The starting design was an antibody Fv modelled against a small secreted protein from the Leotiomyceta fungi, possibly one domain of it.

Target sequence: MRHFALIVLPSFIALAQAALPKANEYKSGDCSGDINFPHHSDTLTDVTMDDTSHSVFLAGGEWAGFSQKGSEGCSGDLLGTMKGGCNNLDTDQEQRVACVKFNAFSG

Starting design: VH: QVQLVQSGAEVKKPGSSVKVSCKASGGTSTSYYIHWVRQAPGQGLEWIGRINMYKGKANYNQKFKGRATITADKSTSTAYMELSSLRSEDTAVYYCARPNPSSLGALGYWGQGTLVTVSS VL: QIQLTQSPSSLSASVGDRVTITCSASSSINFIYWYQQKPGKAPKAWIYYVSKLESGVPSRFSGSGSGTDYTLTISSLQPEDFATYYCQQILDLPATFGGGTKVEIK

Predicted starting complex, target first:
């Protein structure tokens, strides 16, 4: 009988494979078709949505949505937490989502 | 300069309703929300809800859903908060507040407050 | 709903002291705000997004933290810092405030 407790390997693998922040923009409303603007790196914080984009695929943690964008990133109204995965920028929001801000790793 | 001016103090009996107004001035093109926050004497701050002044849609703290009604008149830049079925524990200063668009959701502009006293 | 627990509820300190106020969230959230309120006045936004000072806030104030644990620090307490300080989150509705920390100067 082996007393080797290697059962923690899945936990180590999960930590070593932590997903990087992703916020890929699409011209479609459902993240279908080609990526309009790719954003996928460990340095993402504020990602402004191009005016031609109508959906964004969010991963790597929690993201907050904002109603305005500028040269320094997100501004305007805080619209709340975005869903993981595909988000339509123009529906179910009181204002268009113009910018998404990465919530720190906690998510 | 953004300013929020609220209606005057009110004295109400239990079971009645109160409607507090909040008139915004000084430009608001990049922030659509007005929030309502109350503070009972000697107590902390409590969020009641908010309204999008452009769309007229409100979000409520569940504690007040069914008693609080938040509305807006876009033509006069005025928000209203009505609280019904008043109880003595509703005695508080009621504030309206507006986010500063540069402060990532922080409530940067506050009205002067409206004291509502509920007494039998 | 995210509950915010502030500690301490009140404190007294001398001018020049370093003061630290804590805010603990019931679940992880990185959008923490701080407000200063003086007696008889509306709150003032003081620190936004954890650590960013509002315009006009003295540099002796700082904010820090992550996950569930956040602090407001006054590096050298001044007489004008007498006030109650509230933490807040507004990302996950309903917005919630901490219970407040009253700072008194001796």
């Amino acid at each position: 009988m082996r007393h080797f407790a290697l059962i923690v390997l899945p936990s180590f693998i999960a930590l070593a494979q932590a997903a990087l922040p992703k916020a890929n923009e699409y011209k479609s409303g459902d993240c279908s078709g080609d990526i309009n603007f790719p954003h996928h790196s460990d340095t993402l914080t504020d990602v402004t949505m191009d005016d031609t984009s109508h959906s964004v695929f969010l991963a790597g943690g929690e993201w907050a949505g904002f109603s305005q964008k500028g040269s320094e990133g997100c501004s305007g109204d805080l619209l709340g937490t975005m869903k993981g995965g595909c988000n339509n920028l123009d529906t179910d929001q009181e204002q268009r989502v113009a910018c998404v801000k990465f919530n720190a790793f906690s998510g | 300069q953004v300013q929020l001016v609220q209606s005057g103090a009110e004295v109400k009996k239990p079971g009645s309703s109160v409607k507090v107004s909040c008139k915004a001035s000084g430009g608001t093109s990049t922030s659509y929300y007005i929030h309502w926050v109350r503070q009972a004497p000697g107590q902390g701050l409590e969020w009641i809800g908010r309204i999008n002044m452009y769309k007229g849609k409100a979000n409520y703290n569940q504690k007040f859903k069914g008693r609080a009604t938040i509305t807006a008149d876009k033509s006069t830049s005025t928000a209203y908060m009505e609280l019904s079925s008043l109880r003595s524990e509703d005695t508080a200063v009621y504030y309206c507040a507006r986010p500063n668009p540069s402060s990532l959701g922080a409530l940067g502009y506050w009205g002067q407050g409206t004291l509502v006293t509920v007494s039998s | 709903q995210i509950q915010l627990t502030q500690s301490p509820s009140s404190l007294s300190a001398s001018v020049g002291d370093r003061v630290t106020i804590t805010c603990s969230a019931s679940s992880s959230i990185n959008f923490i705000y701080w407000y200063q309120q003086k007696p008889g006045k509306a709150p003032k936004a003081w620190i936004y997004y954890v650590s960013k000072l509002e315009s006009g806030v003295p540099s002796r104030f700082s904010g820090s933290g992550s996950g569930t644990d956040y602090t407001l620090t006054i590096s050298s307490l001044q007489p004008e810092d007498f006030a109650t300080y509230y933490c807040q989150q507004i990302l996950d509705l309903p917005a919630t405030f901490g219970g407040g920390t009253k700072v008194e100067i001796k």

Numbering runs sequentially along each chain. Heavy Ser31, Tyr32 and Tyr33 gathered around target Asp77, Glu94 and Gln95, with CDR-H2 also leaning on Glu94. In CDR-H3, heavy Pro101 hydrogen-bonded backbone to backbone with target Gly76, and heavy Leu104 rested on target Phe66 and Cys74. Light Phe31 covered target Ala64, Phe66, Lys101 and Asn103, while light Leu91 lay against target Leu78 and Gly80.

All structures and mutation effects here were inferred by computation, not measured.

## Variant 1: heavy Ser29Phe, light Asn30Ser

For heavy Ser29Phe with light Asn30Ser, predicted binding was higher, and this became the running best. Light Ser30 kept the asparagine's hydrogen bond to target Asn103 and also bonded to Glu62. Light Tyr49 and Val50 gained packing on target Phe105, and light Ser28 bonded to the target Gly107 backbone. Heavy position 29 made no steady contact before or after, but neither mutation was tested alone.

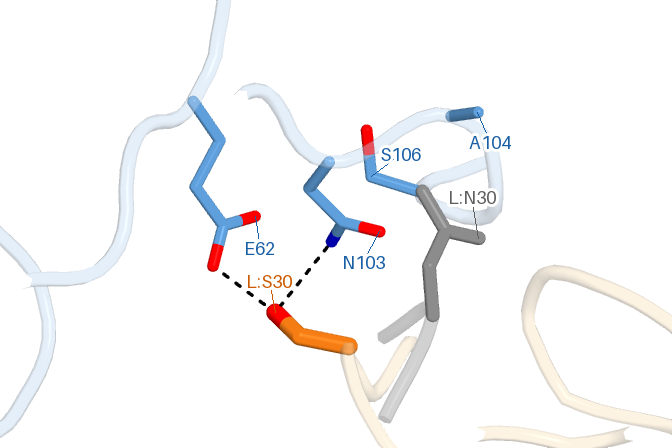
Light Asn30Ser, with the old side chain gray, the new one orange, and target residues including Glu62 and Asn103 blue. Throughout, dashed lines are the polar contacts of just the one model drawn; the text counts only contacts that most of the models share.

## Variant 2: heavy Ser31Arg

Heavy Ser31Arg was predicted to compromise binding severely. The serine had hydrogen-bonded to target Asp77. Arginine might seem a natural partner for that acid, but the variant could not be placed reliably, perhaps because the site suits a short side chain.

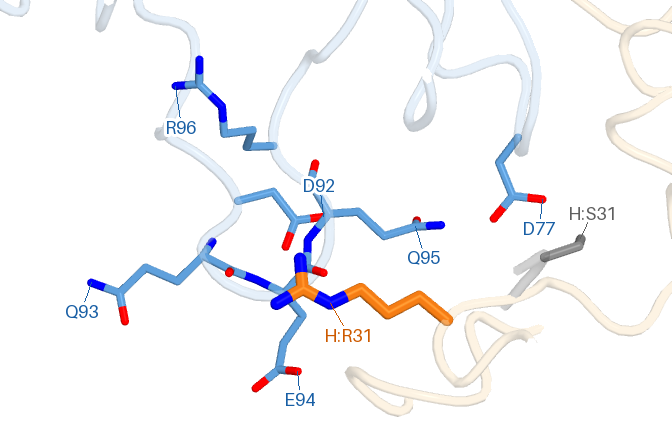
Heavy Ser31Arg laid onto the earlier pose, near target Asp77, Glu94 and Gln95.

## Variant 3: heavy Asn52His, light Phe31Val

The binder bearing heavy Asn52His and light Phe31Val was modelled to engage about as tightly as the running best, and was not kept. Histidine preserved a hydrogen bond to target Gln95 and added packing, while heavy Lys57 gained a salt bridge to target Glu94. Valine gave up the ring's contacts with target Ala64, Phe66 and Leu78. Gains and losses may have cancelled.

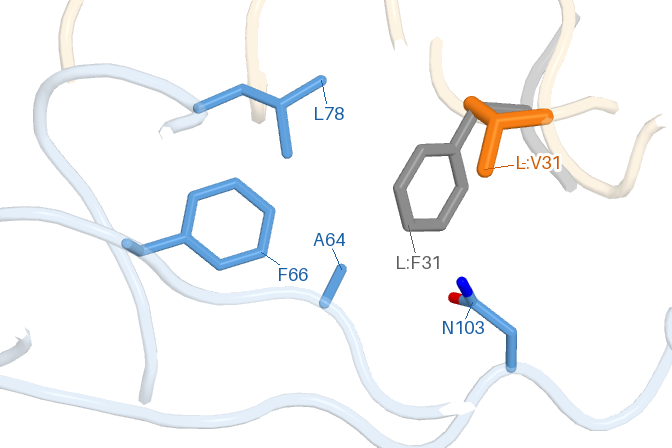
Light Phe31Val beside target Ala64, Phe66, Leu78 and Asn103.

## Variant 4: heavy Tyr32Lys

Under heavy Tyr32Lys, the predicted interaction was favoured, and the mutation was carried forward. Position 32 kept its backbone hydrogen bond to target Asp77 and its packing on Gln95, but released Glu94. Heavy Tyr33 now packed against target Glu94 and bonded to Gln95, and heavy Lys55 bonded to the Glu94 backbone. A flexible, positive side chain plausibly suited this acidic patch and let its neighbours settle.

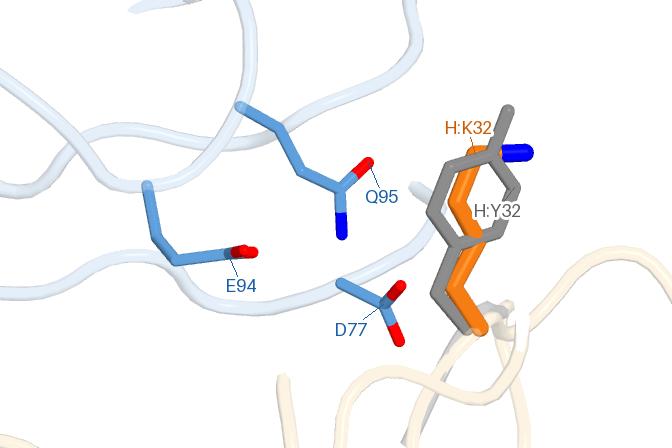
Heavy Tyr32Lys with target Asp77, Glu94 and Gln95.

## Variant 5: heavy Leu104Asn, light Ser30Asp

Following heavy Leu104Asn and light Ser30Asp, the complex was computed to be far less stable, with no dependable pose. Leucine had packed against target Phe66 and Lys101, and serine had bonded to target Glu62 and Asn103. Losing a hydrophobic contact, placing an acid beside Glu62, or both could be responsible.

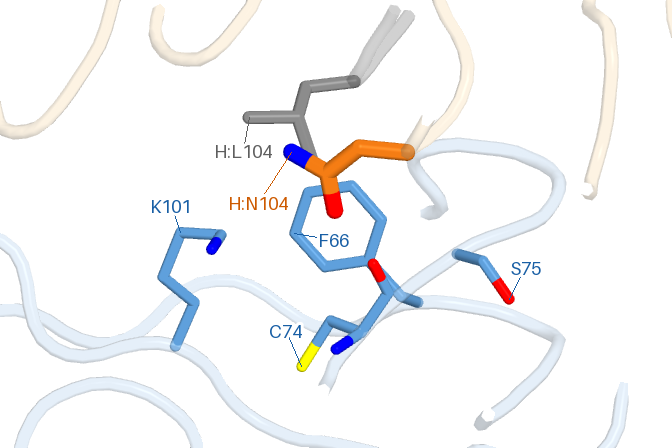
Heavy Leu104Asn near target Phe66, Cys74 and Lys101.

## Variant 6: heavy Thr30Arg, light Phe31Ile

With heavy Thr30Arg and light Phe31Ile in place, predicted binding fell sharply. Arginine added hydrogen bonding to target Gln68, where threonine had only packed. Isoleucine merely grazed target Ala64 and Leu78, whereas phenylalanine had covered Ala64, Phe66 and Lys101. The missing ring is a tempting explanation, but the earlier valine variant held level without it, so the cause remained uncertain.

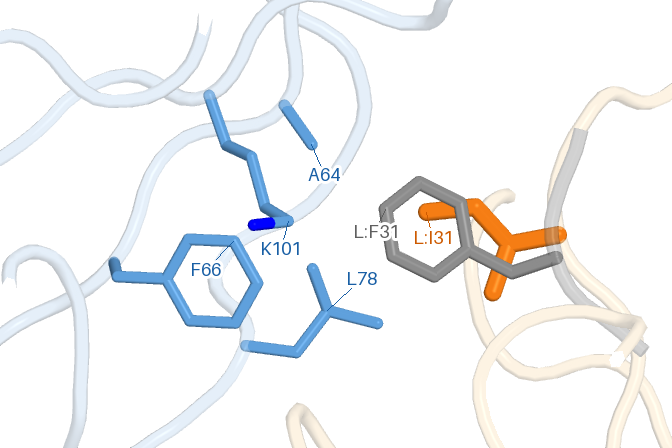
Light Phe31Ile among target Ala64, Phe66, Leu78 and Lys101.

## Variant 7: heavy Lys32Thr, heavy Pro101Leu

For heavy Lys32Thr with heavy Pro101Leu, predicted binding was much lower, and no trustworthy pose emerged. Both original residues had hydrogen-bonded through their backbones, lysine to target Asp77 and proline to target Gly76. Such bonds depend on loop shape, which either mutation might have disturbed.

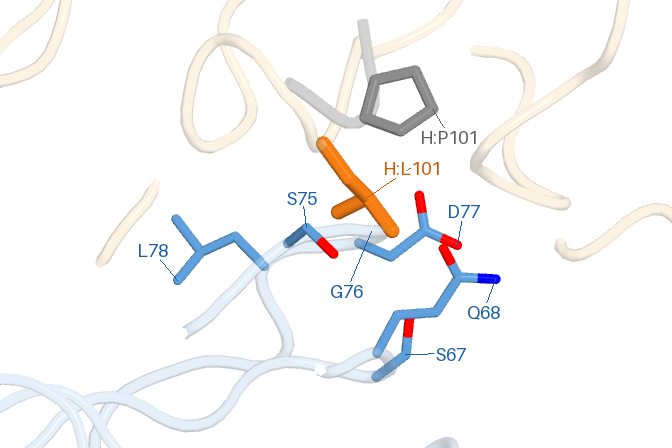
Heavy Pro101Leu laid onto the earlier pose, near target Gln68, Gly76 and Asp77.

## Variant 8: heavy Lys32Thr

Heavy Lys32Thr alone was expected to compromise binding. Threonine kept the backbone bond and added hydrogen bonds to target Asp77 and Gln95, yet heavy Tyr33 lost its bond to Gln95 and heavy Asn52 let go of target Glu94. Local gains apparently came at the neighbours' expense. The drop was smaller than in the preceding pair, suggesting that heavy Pro101Leu had added harm.

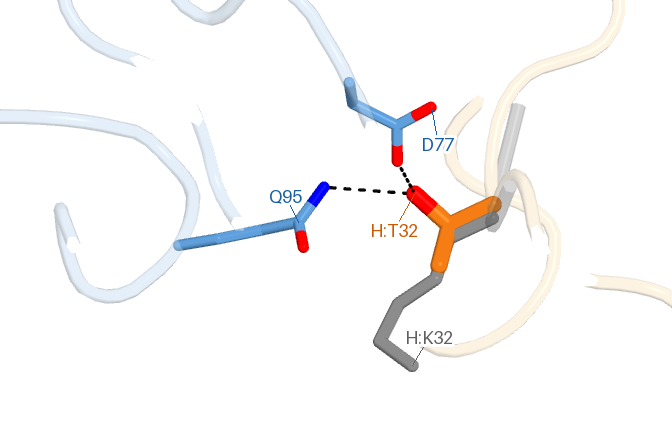
Heavy Lys32Thr beside target Asp77 and Gln95.

## Variant 9: light Ile29Asn

The binder bearing light Ile29Asn was predicted to engage more tightly, and became the running best. Isoleucine had made no steady contact, whereas asparagine rested against target Glu62. Light Ser28 gained a backbone-to-backbone bond with target Gly107 and light Phe31 met target Asn103, although light Ser30 lost its bonds to Glu62 and Asn103. The polar residue seems to have reseated CDR-L1 along this edge of the target.

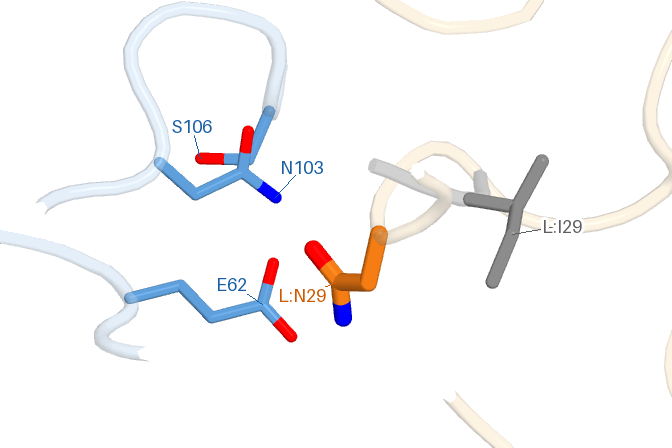
Light Ile29Asn with target Glu62, Asn103 and Ser106.

## Variant 10: heavy Pro101Tyr

Under heavy Pro101Tyr, the modelled interaction was essentially unaffected, so proline stayed. Tyrosine preserved the backbone bond to target Gly76 and spread onto Gln68 and Asp77 without evident benefit. Since a large ring fitted, neither bulk nor loss of proline alone explains the earlier leucine result.

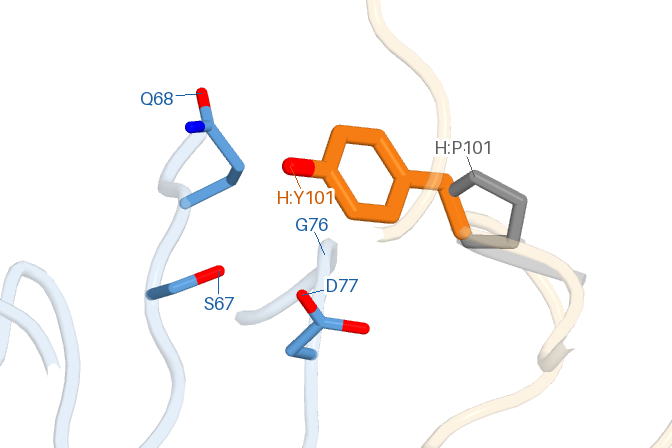
Heavy Pro101Tyr near target Gln68, Gly76 and Asp77.

## Variant 11: heavy Ser31His

Following heavy Ser31His, the predicted complex was much less stable. Histidine only brushed target Asp77, where serine had hydrogen-bonded, and heavy Tyr33 lost its bond to target Gln95. Together with the arginine result, this suggested a need for a small hydrogen-bonding residue.

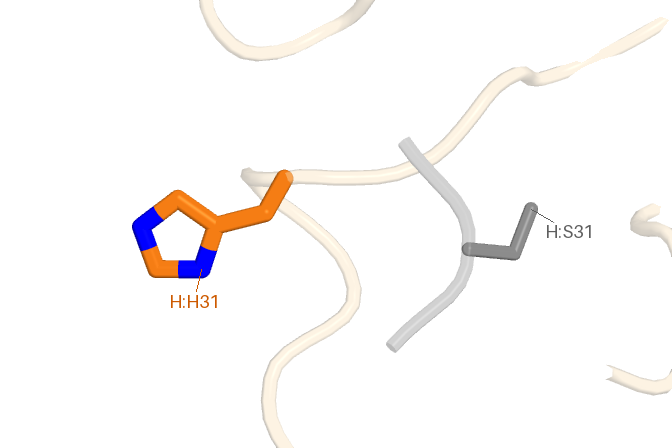
Heavy Ser31His, with the old binder laid onto the new pose and no target residue near enough to draw.

## Variant 12: heavy Lys57His, light Tyr49Gln

With heavy Lys57His and light Tyr49Gln in place, computed binding fell. Histidine hydrogen-bonded to target Glu94, which lysine had scarcely reached. Glutamine kept tyrosine's contact with target Lys101 but lost Phe105, and light Lys52 came close to the like-charged Lys101. Lost aromatic packing and added repulsion may have outweighed the new bond, though the mutations were not separated.

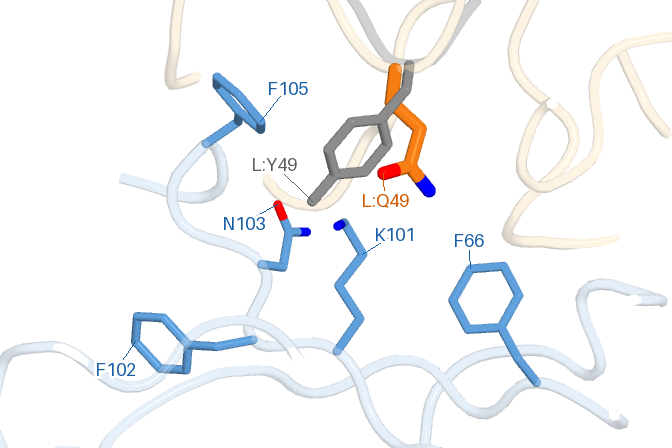
Light Tyr49Gln near target Lys101, Asn103 and Phe105.

## Variant 13: heavy Leu104Asp

For heavy Leu104Asp, predicted binding was lower. Aspartate still touched target Phe66 and formed a salt bridge with Lys101. However, light Lys52 approached that same lysine, and light Ser28 lost its backbone bond to target Gly107. Stripping water from a carboxylate beside an aromatic ring is costly, and the salt bridge probably did not repay it.

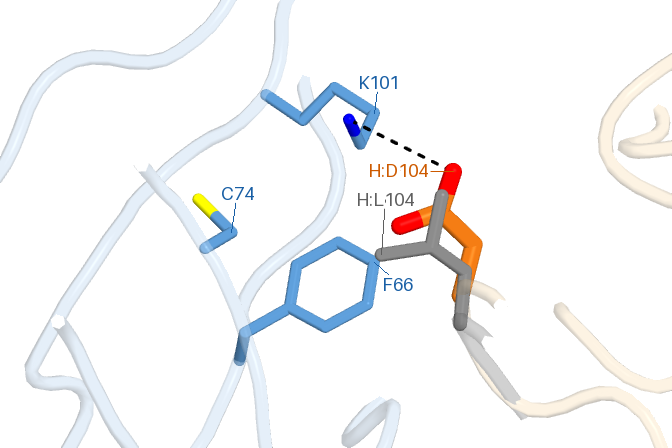
Heavy Leu104Asp with target Phe66, Cys74 and Lys101.

## Variant 14: heavy Tyr33Thr

Heavy Tyr33Thr was expected to weaken binding greatly. Tyrosine had lain against target Asp77 and Glu94 while hydrogen-bonding to Glu94 and Gln95. Threonine packed and bonded only at Asp77, apparently too short to bridge the two target loops.

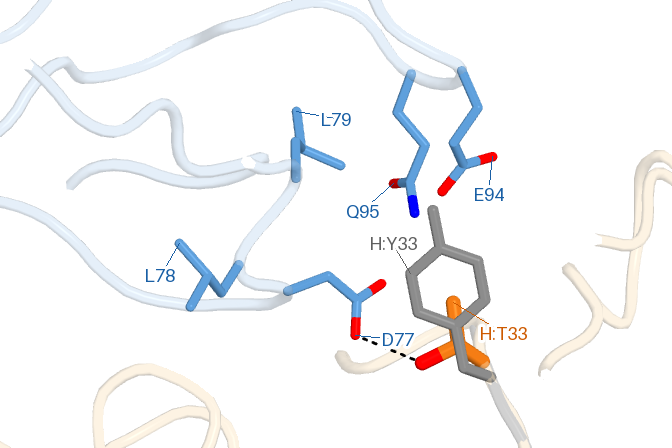
Heavy Tyr33Thr beside target Asp77, Glu94 and Gln95.

## Variant 15: heavy Tyr33Trp, heavy Arg50Lys

The binder bearing heavy Tyr33Trp and heavy Arg50Lys was modelled to engage far less tightly than the running best. Tryptophan retained the packing and the bond to target Gln95 but lost the bond to Glu94, from which heavy Asn52 also withdrew. Heavy position 50 went from marginal contact to none that persisted. Tyrosine's hydroxyl may matter, although either mutation could have contributed.

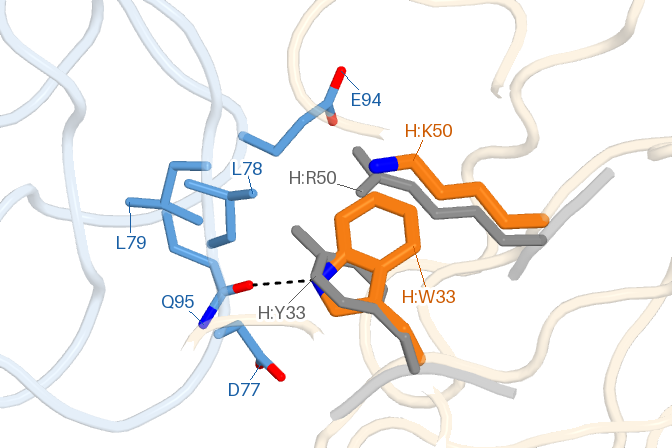
Heavy Tyr33Trp and Arg50Lys near target Asp77, Leu78, Glu94 and Gln95.

## Variant 16: heavy Tyr33Lys

Under heavy Tyr33Lys, the predicted interaction was strongly disfavoured. Lysine formed a salt bridge with target Glu94 but surrendered the ring's packing and the bond to Gln95, and heavy Lys32 also slipped off that glutamine. Complementary charge seemed a poor substitute for tyrosine's fit.

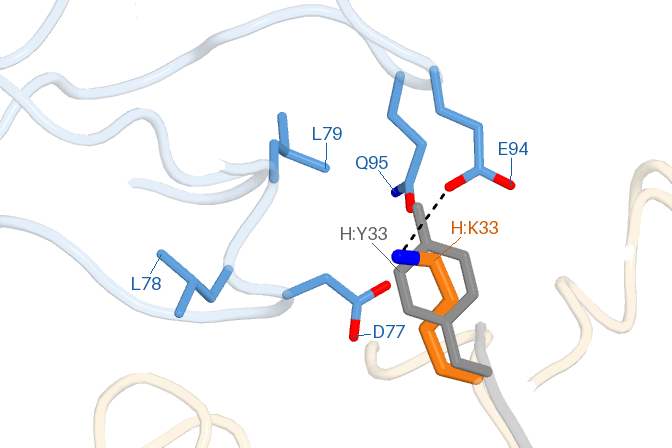
Heavy Tyr33Lys with target Asp77, Glu94 and Gln95.

## Variant 17: heavy Gly105Tyr, light Tyr49Phe

Following heavy Gly105Tyr and light Tyr49Phe, the computed complex was far less stable, and its pose was uncertain. Glycine had sat just within reach of target Leu78, while light Tyr49 had packed against target Lys101 and Phe105. Phenylalanine preserves that ring, so crowding at heavy position 105 seemed the likelier cause, though unproven.

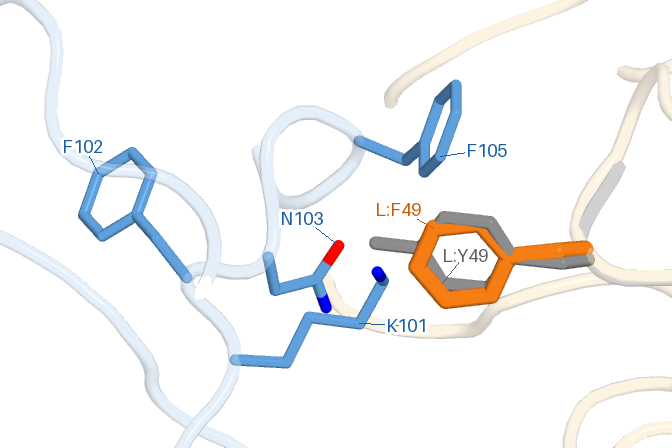
Light Tyr49Phe laid onto the earlier pose, beside target Lys101 and Phe105.

## Variant 18: heavy Gly105Ser

With heavy Gly105Ser in place, predicted binding fell. Where glycine had hardly made contact, serine packed against target Leu78 and bonded to the Gly76 and Leu78 backbones. Heavy Arg50 gained a salt bridge to target Glu94, but heavy Asn52 lost its hold there. These contacts do not clearly explain the decline; the loop may need glycine's small size or flexibility.

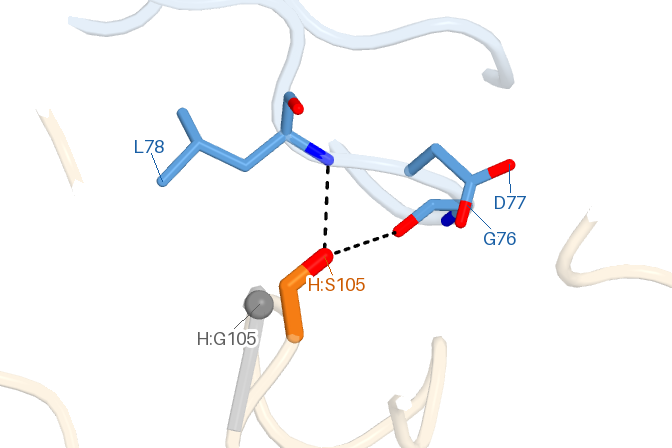
Heavy Gly105Ser next to target Gly76, Asp77 and Leu78.

## The resulting design

The overall best was variant 9, carrying heavy Ser29Phe and Tyr32Lys with light Ile29Asn and Asn30Ser. It was predicted to bind far better than the start, with a confidently modelled interface.

Final design: VH: QVQLVQSGAEVKKPGSSVKVSCKASGGTFTSKYIHWVRQAPGQGLEWIGRINMYKGKANYNQKFKGRATITADKSTSTAYMELSSLRSEDTAVYYCARPNPSSLGALGYWGQGTLVTVSS VL: QIQLTQSPSSLSASVGDRVTITCSASSSNSFIYWYQQKPGKAPKAWIYYVSKLESGVPSRFSGSGSGTDYTLTISSLQPEDFATYYCQQILDLPATFGGGTKVEIK

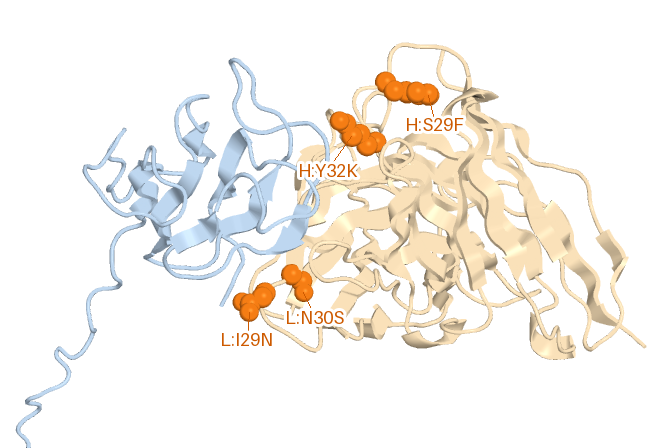
The final complex, with the target pale blue, the binder pale orange and the side chains changed from the start as orange spheres.

## What this target wants

At target Asp77, Glu94 and Gln95, the predictions favour a precise fit: a small hydrogen-bonding serine at heavy 31, lysine over tyrosine or threonine at heavy 32, and a tyrosine at heavy 33 that both packs and bonds. Heavy Asn52 and Lys55 support the hold on Glu94. In CDR-H3, they favour a backbone bond from heavy 101 to target Gly76, with either proline or tyrosine, a hydrophobic leucine at heavy 104 against target Phe66, and glycine at heavy 105.

On the light chain, the favoured design has small polar residues at 28 to 30, near target Glu62 and Gly107, and aromatic Tyr49 against target Lys101 and Phe105. Light Val50, Ser66 and Gly67 also meet Phe105, and light Leu91 covers target Leu78. Light Phe31 adds packing, though the evidence that it needs a ring is mixed.

The predictions argue against enlarging heavy 31 or 105, replacing heavy Tyr33, or making heavy 104 polar. A new salt bridge or hydrogen bond often accompanied weaker predicted binding, so each is best judged by what happens to the contacts around it.